Engineer: The target is a Sel1 repeat family protein from Campylobacter concisus: MALANFIQEELGDEVQSFAINNTLCNKKYAPGCYNVGWMIERTGGDIGEMMEYYERSCKLGYVGGCARAAWLYEGNFNENRYEQVKKDAKKAKQMRKKACELGDKQSC

The starting binder is a nanobody: QVQLQESGGGLVQAGGSLRLSCAASRSGLRIYDANWYRQPPGMQRELVATITYRGNTNYADSVKGRFTISRDRARNTVYLQMNSLKPEDTGVYYCNADAFDSDTGFFDFYWGQGTQVTVSS

Predicted complex (target, then binder):
Amino acid sequence: MALANFIQEELGDEVQSFAINNTLCNKKYAPGCYNVGWMIERTGGDIGEMMEYYERSCKLGYVGGCARAAWLYEGNFNENRYEQVKKDAKKAKQMRKKACELGDKQSC
Amino acid sequence: QVQLQESGGGLVQAGGSLRLSCAASRSGLRIYDANWYRQPPGMQRELVATITYRGNTNYADSVKGRFTISRDRARNTVYLQMNSLKPEDTGVYYCNADAFDSDTGFFDFYWGQGTQVTVSS
């Protein structure tokens, strides 16, 4: 509820609500999972939960989820917020490999 | 299809400057977080600079003080100002961004095709 209100106030009407995207994610619609991860990231929510949603979107075949999770696991210039995502080169490579397989040539 | 377009690359003498631009290829795609990568000849791609939606920036040590990433929200464009260029800055520069697609209602992570920067001694 507080997360959904913050998103509405900061991002306006551009993005569907957290509840709608979470429902889409639970129905295995991968872009919904990505949107939830994005919302958690931008509102300062729980980092573990954020990563779970991005990785779920990747597992469901959403290239963006793979690429975003990889970027975060690579530890790219960790801002204070992202320092809680522990750098994990092995997971980053796994996510890049999956993104490559799904069509992101830049991850190959 | 390519959803991000880099421009501004070229040949420049050492000590010179270039400004790279990264823009969405269509109006329905709004850039949020963005990154610049570069790939030197025969080397692995490396992250050069980042800018968050809120405007926080970070840089690789090799470019700090010489490169500046910025954005123009009204033009939906991200820039990389590169000053005091060195031959080791030579490479293909790639824009990479998290963007919202108003036609689908979803975010995705996009790459540009790259723009060549060549710094001659």

How does it sit?

Analyst: Structures and outcomes here are all computed predictions, and none is a laboratory measurement. Numbering is sequential along each chain, with no antibody scheme. The binder's CDR3 lays F106, F107 and F109 against the target's helices, while its D33 and D98 pair with target arginines. Its CDR2 and framework meet the target's N76 and F77, and further framework residues reach the target's W71 and Q106.

Engineer: The first candidate is D108Y. This CDR3 aspartate rests against target Y62 and hydrogen-bonds to the backbone of target G64. True or false: it is predicted to bind less tightly than the starting design.

Analyst: True, it is. The candidate has no reliable pose, but a tyrosine may be too bulky so near the target's backbone.

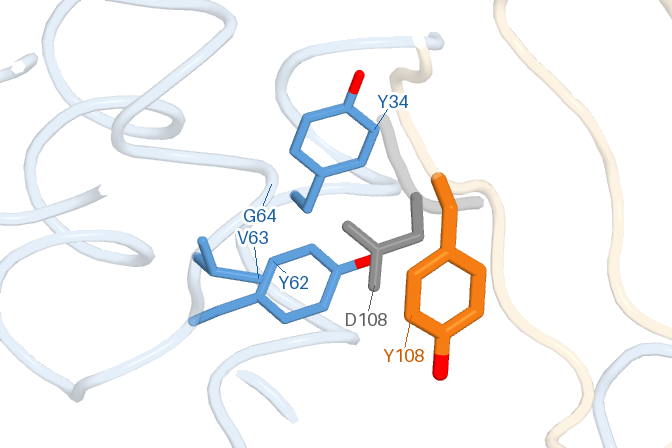
D108Y beside target Y34, Y62, V63 and G64, with the old side chain gray, the new one orange and target residues blue. The close-ups each come from a single predicted structure, whose polar contacts are dashed; the description keeps to bonds found in a majority of the models.

Engineer: Y53F changes a CDR2 tyrosine with no consistent target contact. Does it reduce the predicted hold?

Analyst: Yes, the modelled hold is reduced, and the placement becomes uncertain. Only a hydroxyl is removed, and the contacts don't explain why that matters.

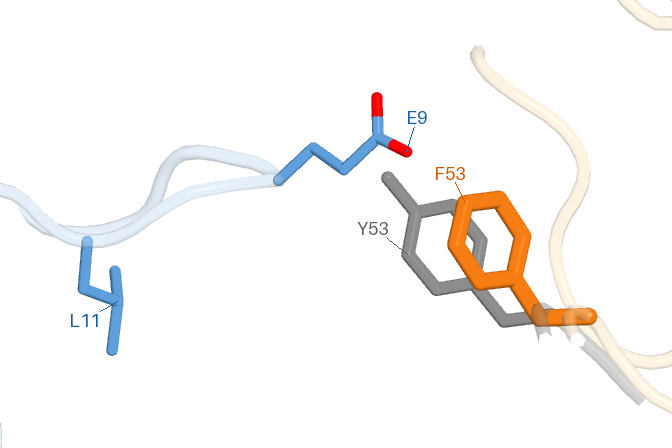
Y53F near target E9 and L11.

Engineer: In CDR3, F106 lies against target L24, Y29, P31, G32 and N35. Statement: F106M would impair predicted recognition. True?

Analyst: True, and severely, with no dependable pose. Methionine is hydrophobic too, so this patch probably wants the broad, rigid face of a ring.

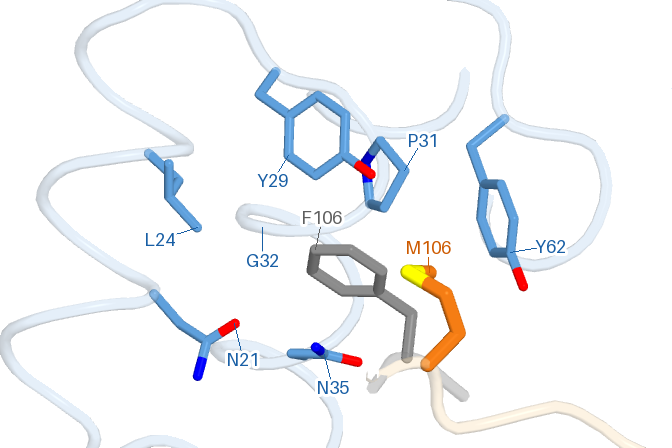
F106M among target N21, L24, Y29, P31, G32, N35 and Y62.

Engineer: Next door, the binder's G105 makes a backbone hydrogen bond to target N35. Tell me if G105N compromises binding.

Analyst: Yes, predicted binding is compromised, and no clear pose emerges. Glycine allows backbone angles that other residues resist, and the loop may need them here.

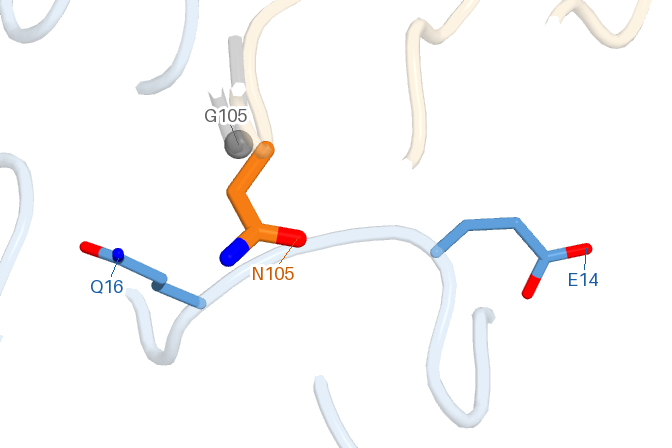
G105N with target E14 and Q16.

Engineer: N58 in CDR2 touches target F77 and hydrogen-bonds to its backbone. True or false: N58I is expected to bind less tightly than the incumbent, still the starting design.

Analyst: True, much less tightly, and it can't be placed with confidence. Isoleucine's side chain cannot hydrogen-bond, which may cost an anchor on that target loop.

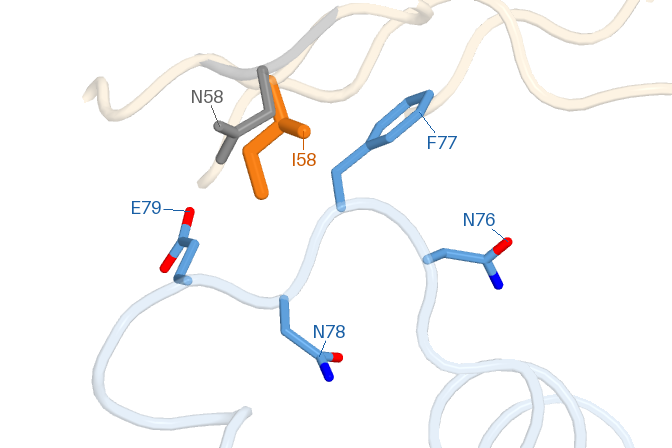
N58I laid onto the earlier design's pose, near target N76, F77, N78 and E79.

Engineer: Now N35Y+R54Y+F106Q. The binder's N35 in CDR1 grazes target W71, its R54 in CDR2 grazes target F6 and R42, and its F106 covers the patch around target P31. Do they reduce the predicted hold?

Analyst: Yes, greatly, leaving no trustworthy pose. Losing the F106 ring is a plausible cause, but the three changes can't be separated.

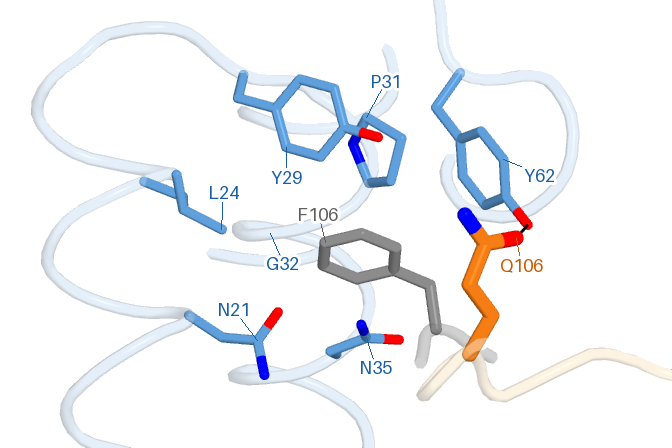
F106Q with target N21, L24, Y29, P31, G32, N35 and Y62.

Engineer: F106S alone replaces that same ring on the target's P31 patch. Statement: it would impair predicted recognition. True?

Analyst: True, by a wide margin, and again the pose is unresolved. Small, polar serine presumably leaves the patch uncovered.

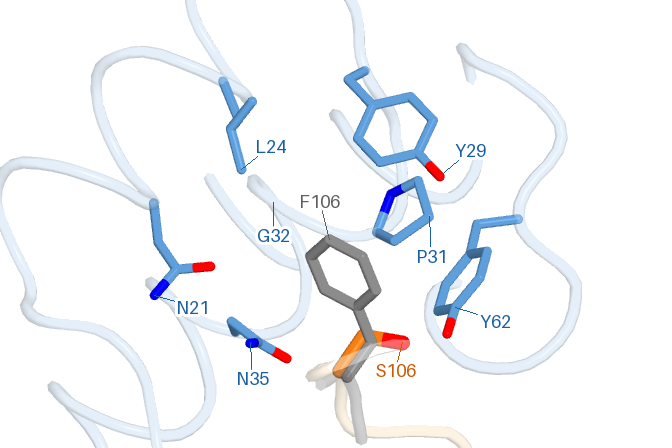
F106S laid onto the earlier design's pose, among target N21, L24, Y29, P31, G32, N35 and Y62.

Engineer: Tell me if N35I compromises binding. That is the binder's asparagine that only brushes target W71.

Analyst: It doesn't; it greatly strengthens predicted binding and becomes the incumbent. Isoleucine packs against W71, and a nonpolar partner for that indole likely outweighs the packing that the binder's L47, T50 and A60 lose with target F77.

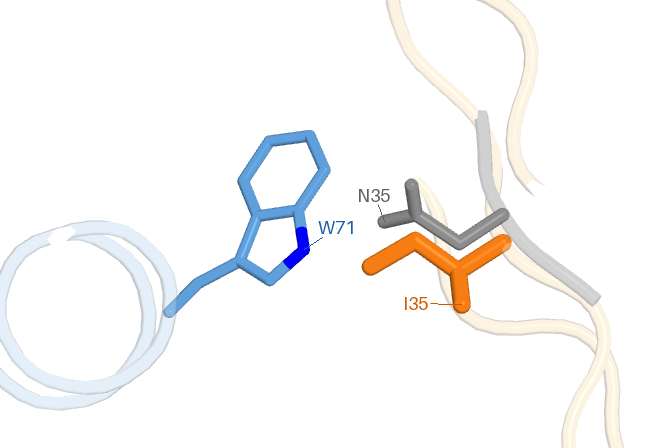
N35I beside target W71.

Engineer: With N35I carried forward, F109 in CDR3 sits against target G64, A67, R68 and W71. True or false: F109W is predicted to bind less tightly.

Analyst: False; predicted binding is roughly equal, so the incumbent stays. Tryptophan touches the same residues, suggesting that either ring fits. The binder's R54 gains a salt bridge to target E79, but also nears the like charge of target R81 and loses a hydrogen bond to target R42's backbone.

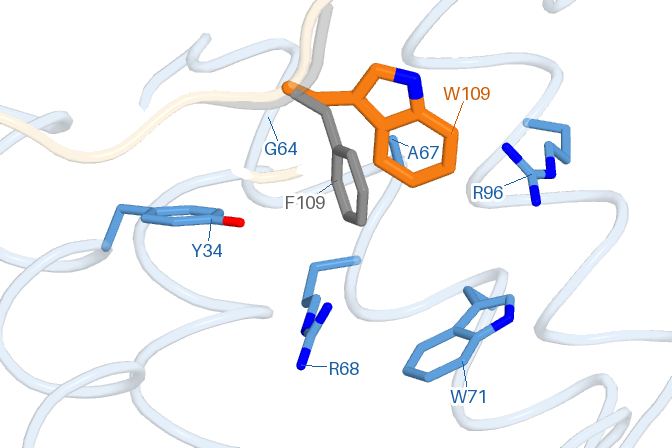
F109W with target Y34, G64, A67, R68, W71 and R96.

Engineer: S102 in CDR3 makes only glancing contact with target E14. Does S102L reduce the predicted hold?

Analyst: No, the modelled hold becomes firmer, and the incumbent is now N35I+S102L. The leucine finds no lasting partner, so the effect may be indirect. The binder's D33 gains packing with target F77 and Y82 and a hydrogen bond to the latter, while its R54, N58 and Y94 lose contacts.

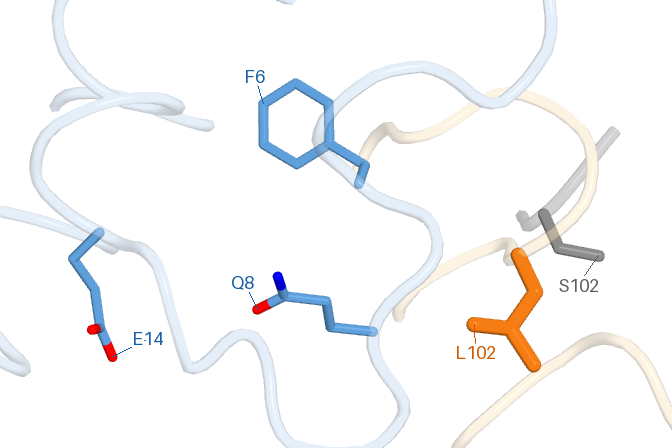
S102L near target F6, Q8 and E14.

Engineer: G105Y replaces the binder glycine whose backbone bonds to target N35. Statement: it would impair predicted recognition. True?

Analyst: True, heavily, and no pose is convincing. Asparagine also does worse here, which fits a turn that needs glycine's flexibility or small size.

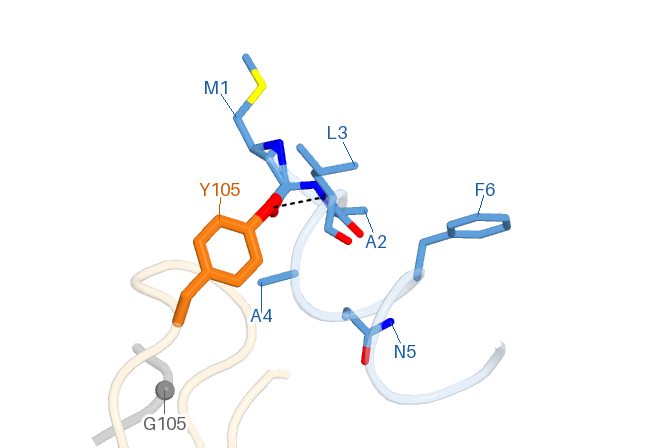
G105Y with target M1, A2, L3, A4, N5 and F6.

Engineer: Take A34M+I35N+N56S. In CDR1, A34 skims target W71 and F77, and I35 packs against both. In CDR2, N56 touches target N78 and hydrogen-bonds to its backbone and to target E79. Tell me if the set compromises binding.

Analyst: Yes, predicted binding is badly compromised, with no settled pose. Crowding by methionine, lost isoleucine packing or serine's shorter reach could each contribute, and none is isolated.

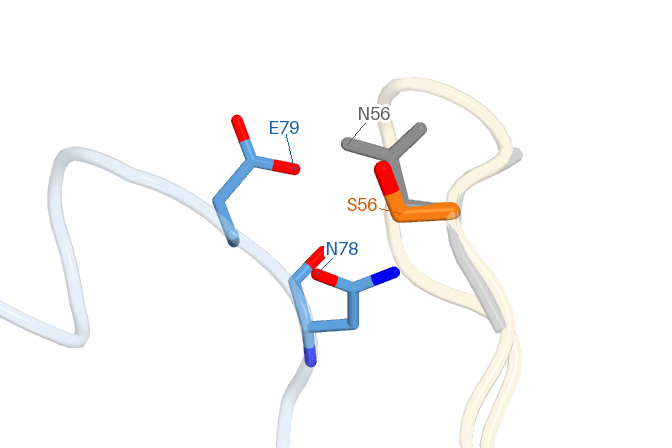
N56S laid onto the earlier design's pose, beside target N78 and E79.

Engineer: T50 in CDR2 lies against target N76 and F77 and hydrogen-bonds to N76's backbone. True or false: T50F is expected to bind less tightly.

Analyst: True, far less tightly. The ring packs on target W71 and F77, but the hydrogen bond goes, and the binder's D33 loses contact with target W71, F77 and Y82. The added bulk seems to displace its neighbours' interactions.

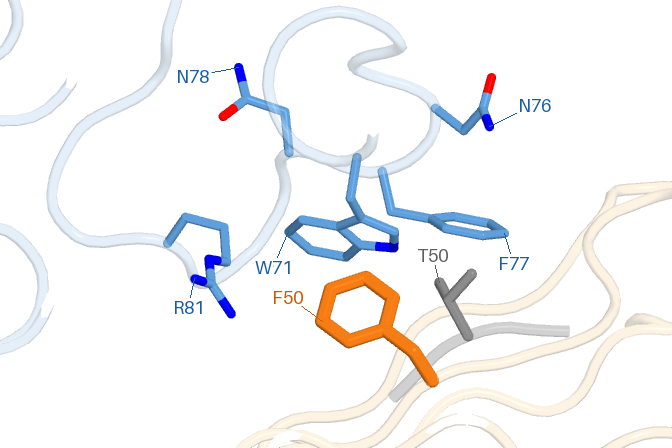
T50F among target W71, N76, F77, N78 and R81.

Engineer: Also in CDR2, T57 bonds through its backbone to target N78. Does T57N reduce the predicted hold?

Analyst: No, the modelled hold is essentially unaffected, and the change isn't kept. The same bond persists, probably because it doesn't involve the side chain.

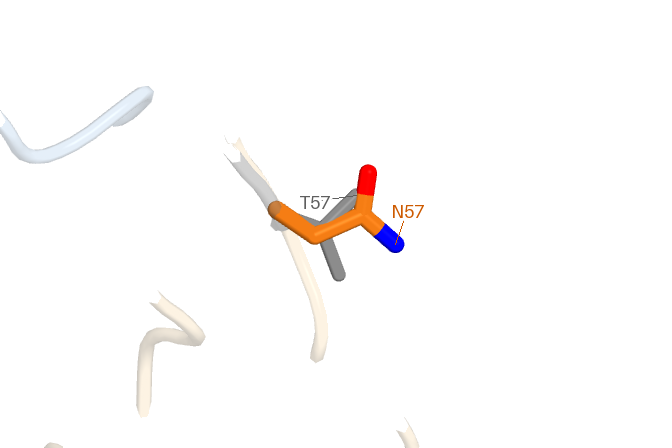
T57N, with no target residue close enough to be drawn.

Engineer: D33 in CDR1 forms a salt bridge with target R68, touches target W71, F77 and Y82, and hydrogen-bonds to Y82. Statement: D33E would impair predicted recognition. True?

Analyst: True, sharply. Glutamate bridges to target R42 and R68 but gives up the aromatic contacts and the Y82 bond. Nearby packing rearranges, and the binder's T50 loses its bond to target N76. The charge is unchanged, so the extra length is the likely problem.

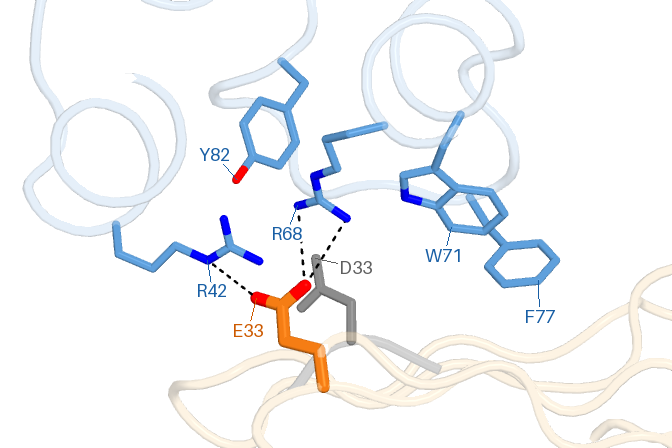
D33E with target R42, R68, W71, F77 and Y82.

Engineer: T104 in CDR3 has no regular partner on the target. Tell me if T104I compromises binding.

Analyst: Yes, predicted binding falls a long way. Isoleucine has no partner either, but the binder's F106 loses its packing on target Y29. The loop may be disturbed, though the contacts hardly explain so large a drop.

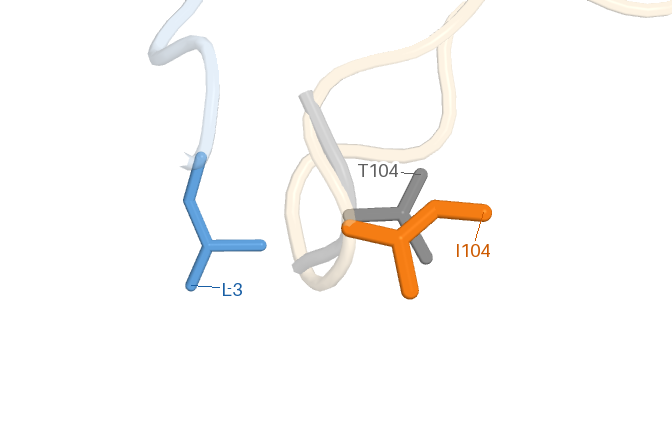
T104I near target L3.

Engineer: Next is I35N+A99I+D108T. The binder's I35 packs against target W71 and F77. In CDR3, A99 has no stable contact and D108 rests on target Y62. True or false: this candidate is predicted to bind less tightly.

Analyst: False; it is predicted to bind more tightly and becomes the incumbent, with a shifted pose. On the binder, N35 just grazes target W71 and R81, I99 has no steady partner, and T108 stays on target Y62.

The binder's D33 leaves target R68 and W71 and pairs with target R81, its Y37 gains hydrogen bonds to target W71 and N76's backbone, and its Y32 leaves target W38. The new seating may make I35 dispensable, but no single change can take the credit.

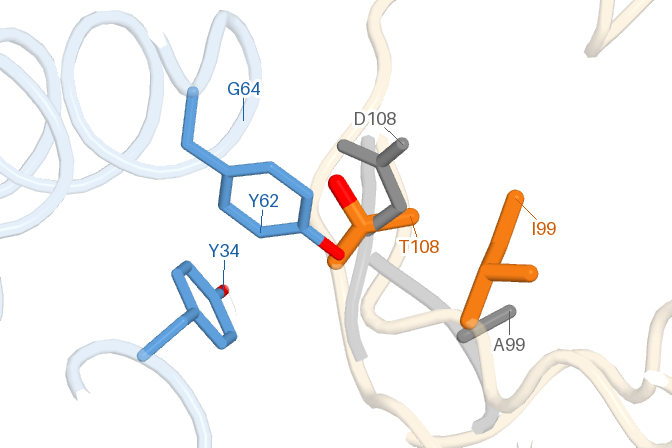
D108T and A99I with target Y34, Y62 and G64.

Engineer: In this incumbent, Y32 of CDR1 packs against target F6 and E10 and hydrogen-bonds to E10. Does Y32I reduce the predicted hold?

Analyst: No, the modelled hold is about the same, and the incumbent stays. Isoleucine merely brushes target R42, and the binder's F100 loses target E10. A new backbone bond from the binder's T108 to target Y34 may compensate.

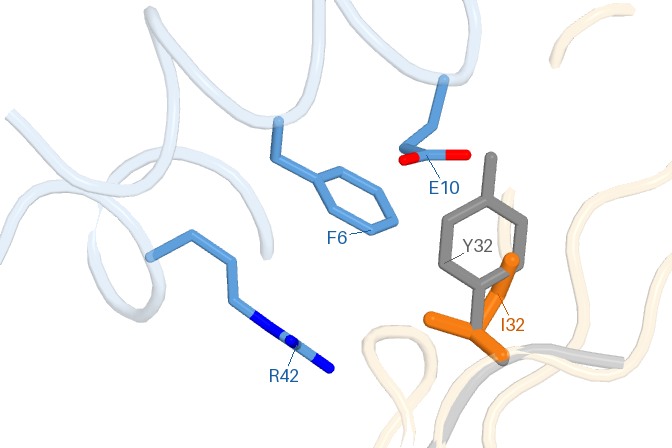
Y32I with target F6, E10 and R42.

Engineer: Y32P replaces the same binder tyrosine on target F6 and E10. Statement: it would impair predicted recognition. True?

Analyst: True, predicted recognition is impaired. Proline still touches target F6, but the binder's F100 loses target E10 and its F106 loses target N35, despite new contacts from its Y53, R73 and D98. Since isoleucine is tolerated, proline's constraint on the backbone is a likelier cause than the missing tyrosine.

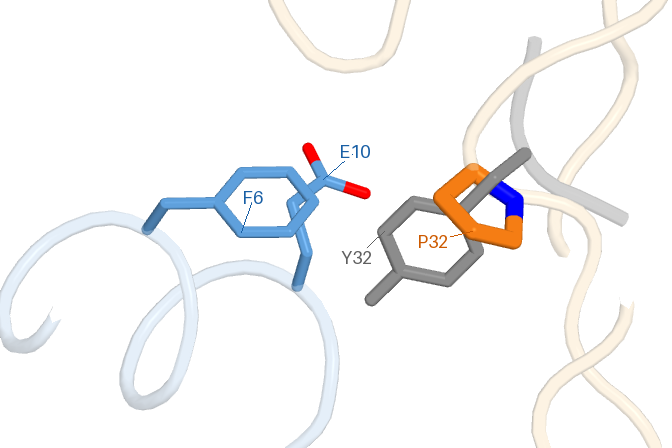
Y32P beside target F6 and E10.

Engineer: Which design is best overall?

Analyst: The one carrying A99I+S102L+D108T, with the binder's position 35 back to asparagine. It is predicted to bind far better than the start, with a confidently modelled interface. Its sequence is: QVQLQESGGGLVQAGGSLRLSCAASRSGLRIYDANWYRQPPGMQRELVATITYRGNTNYADSVKGRFTISRDRARNTVYLQMNSLKPEDTGVYYCNADIFDLDTGFFTFYWGQGTQVTVSS

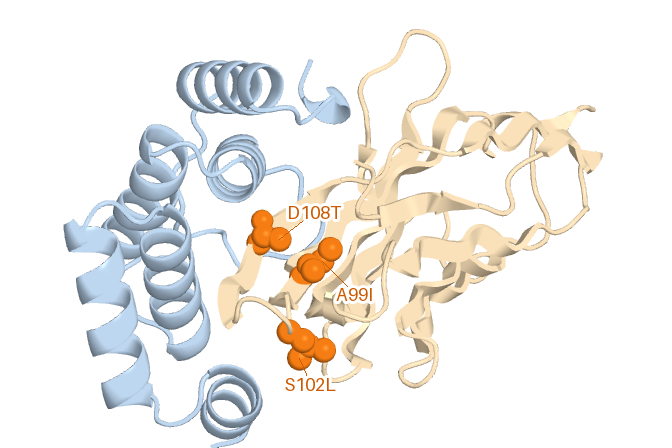
The whole final complex, with the target pale blue, the binder pale orange and side chains that differ from the start as orange spheres.

Engineer: What does this target want from a binder?

Analyst: The predictions favor an aromatic CDR3. The binder's F106 covers target L24, Y29, P31 and N35, and every replacement tried fares much worse. Its F107, never varied, packs on target E10, L11, Y34 and W38, with backbone bonds to target N35 and Y62. Binder position 109 accepts phenylalanine or tryptophan against target A67, R68 and W71, at least in the earlier pose.

They also favor short acidic side chains facing the target's arginines: the binder's D33 pairs with R42 and R81, and its D98 with R42 and R68. The binder's Y37, R45, L47 and Y59 secure the target loop from N76 to N78. Isoleucine at binder position 35 helps against target W71 in the earlier pose, though the best design does without it.

On the binder, the predictions argue against replacing G105, lengthening D33, putting a ring at 50 or 108, or placing proline at 32. They also favor keeping N58, Y53 and T104, although the last two show no steady contact when changed, so a residue without a partner is not necessarily free to vary.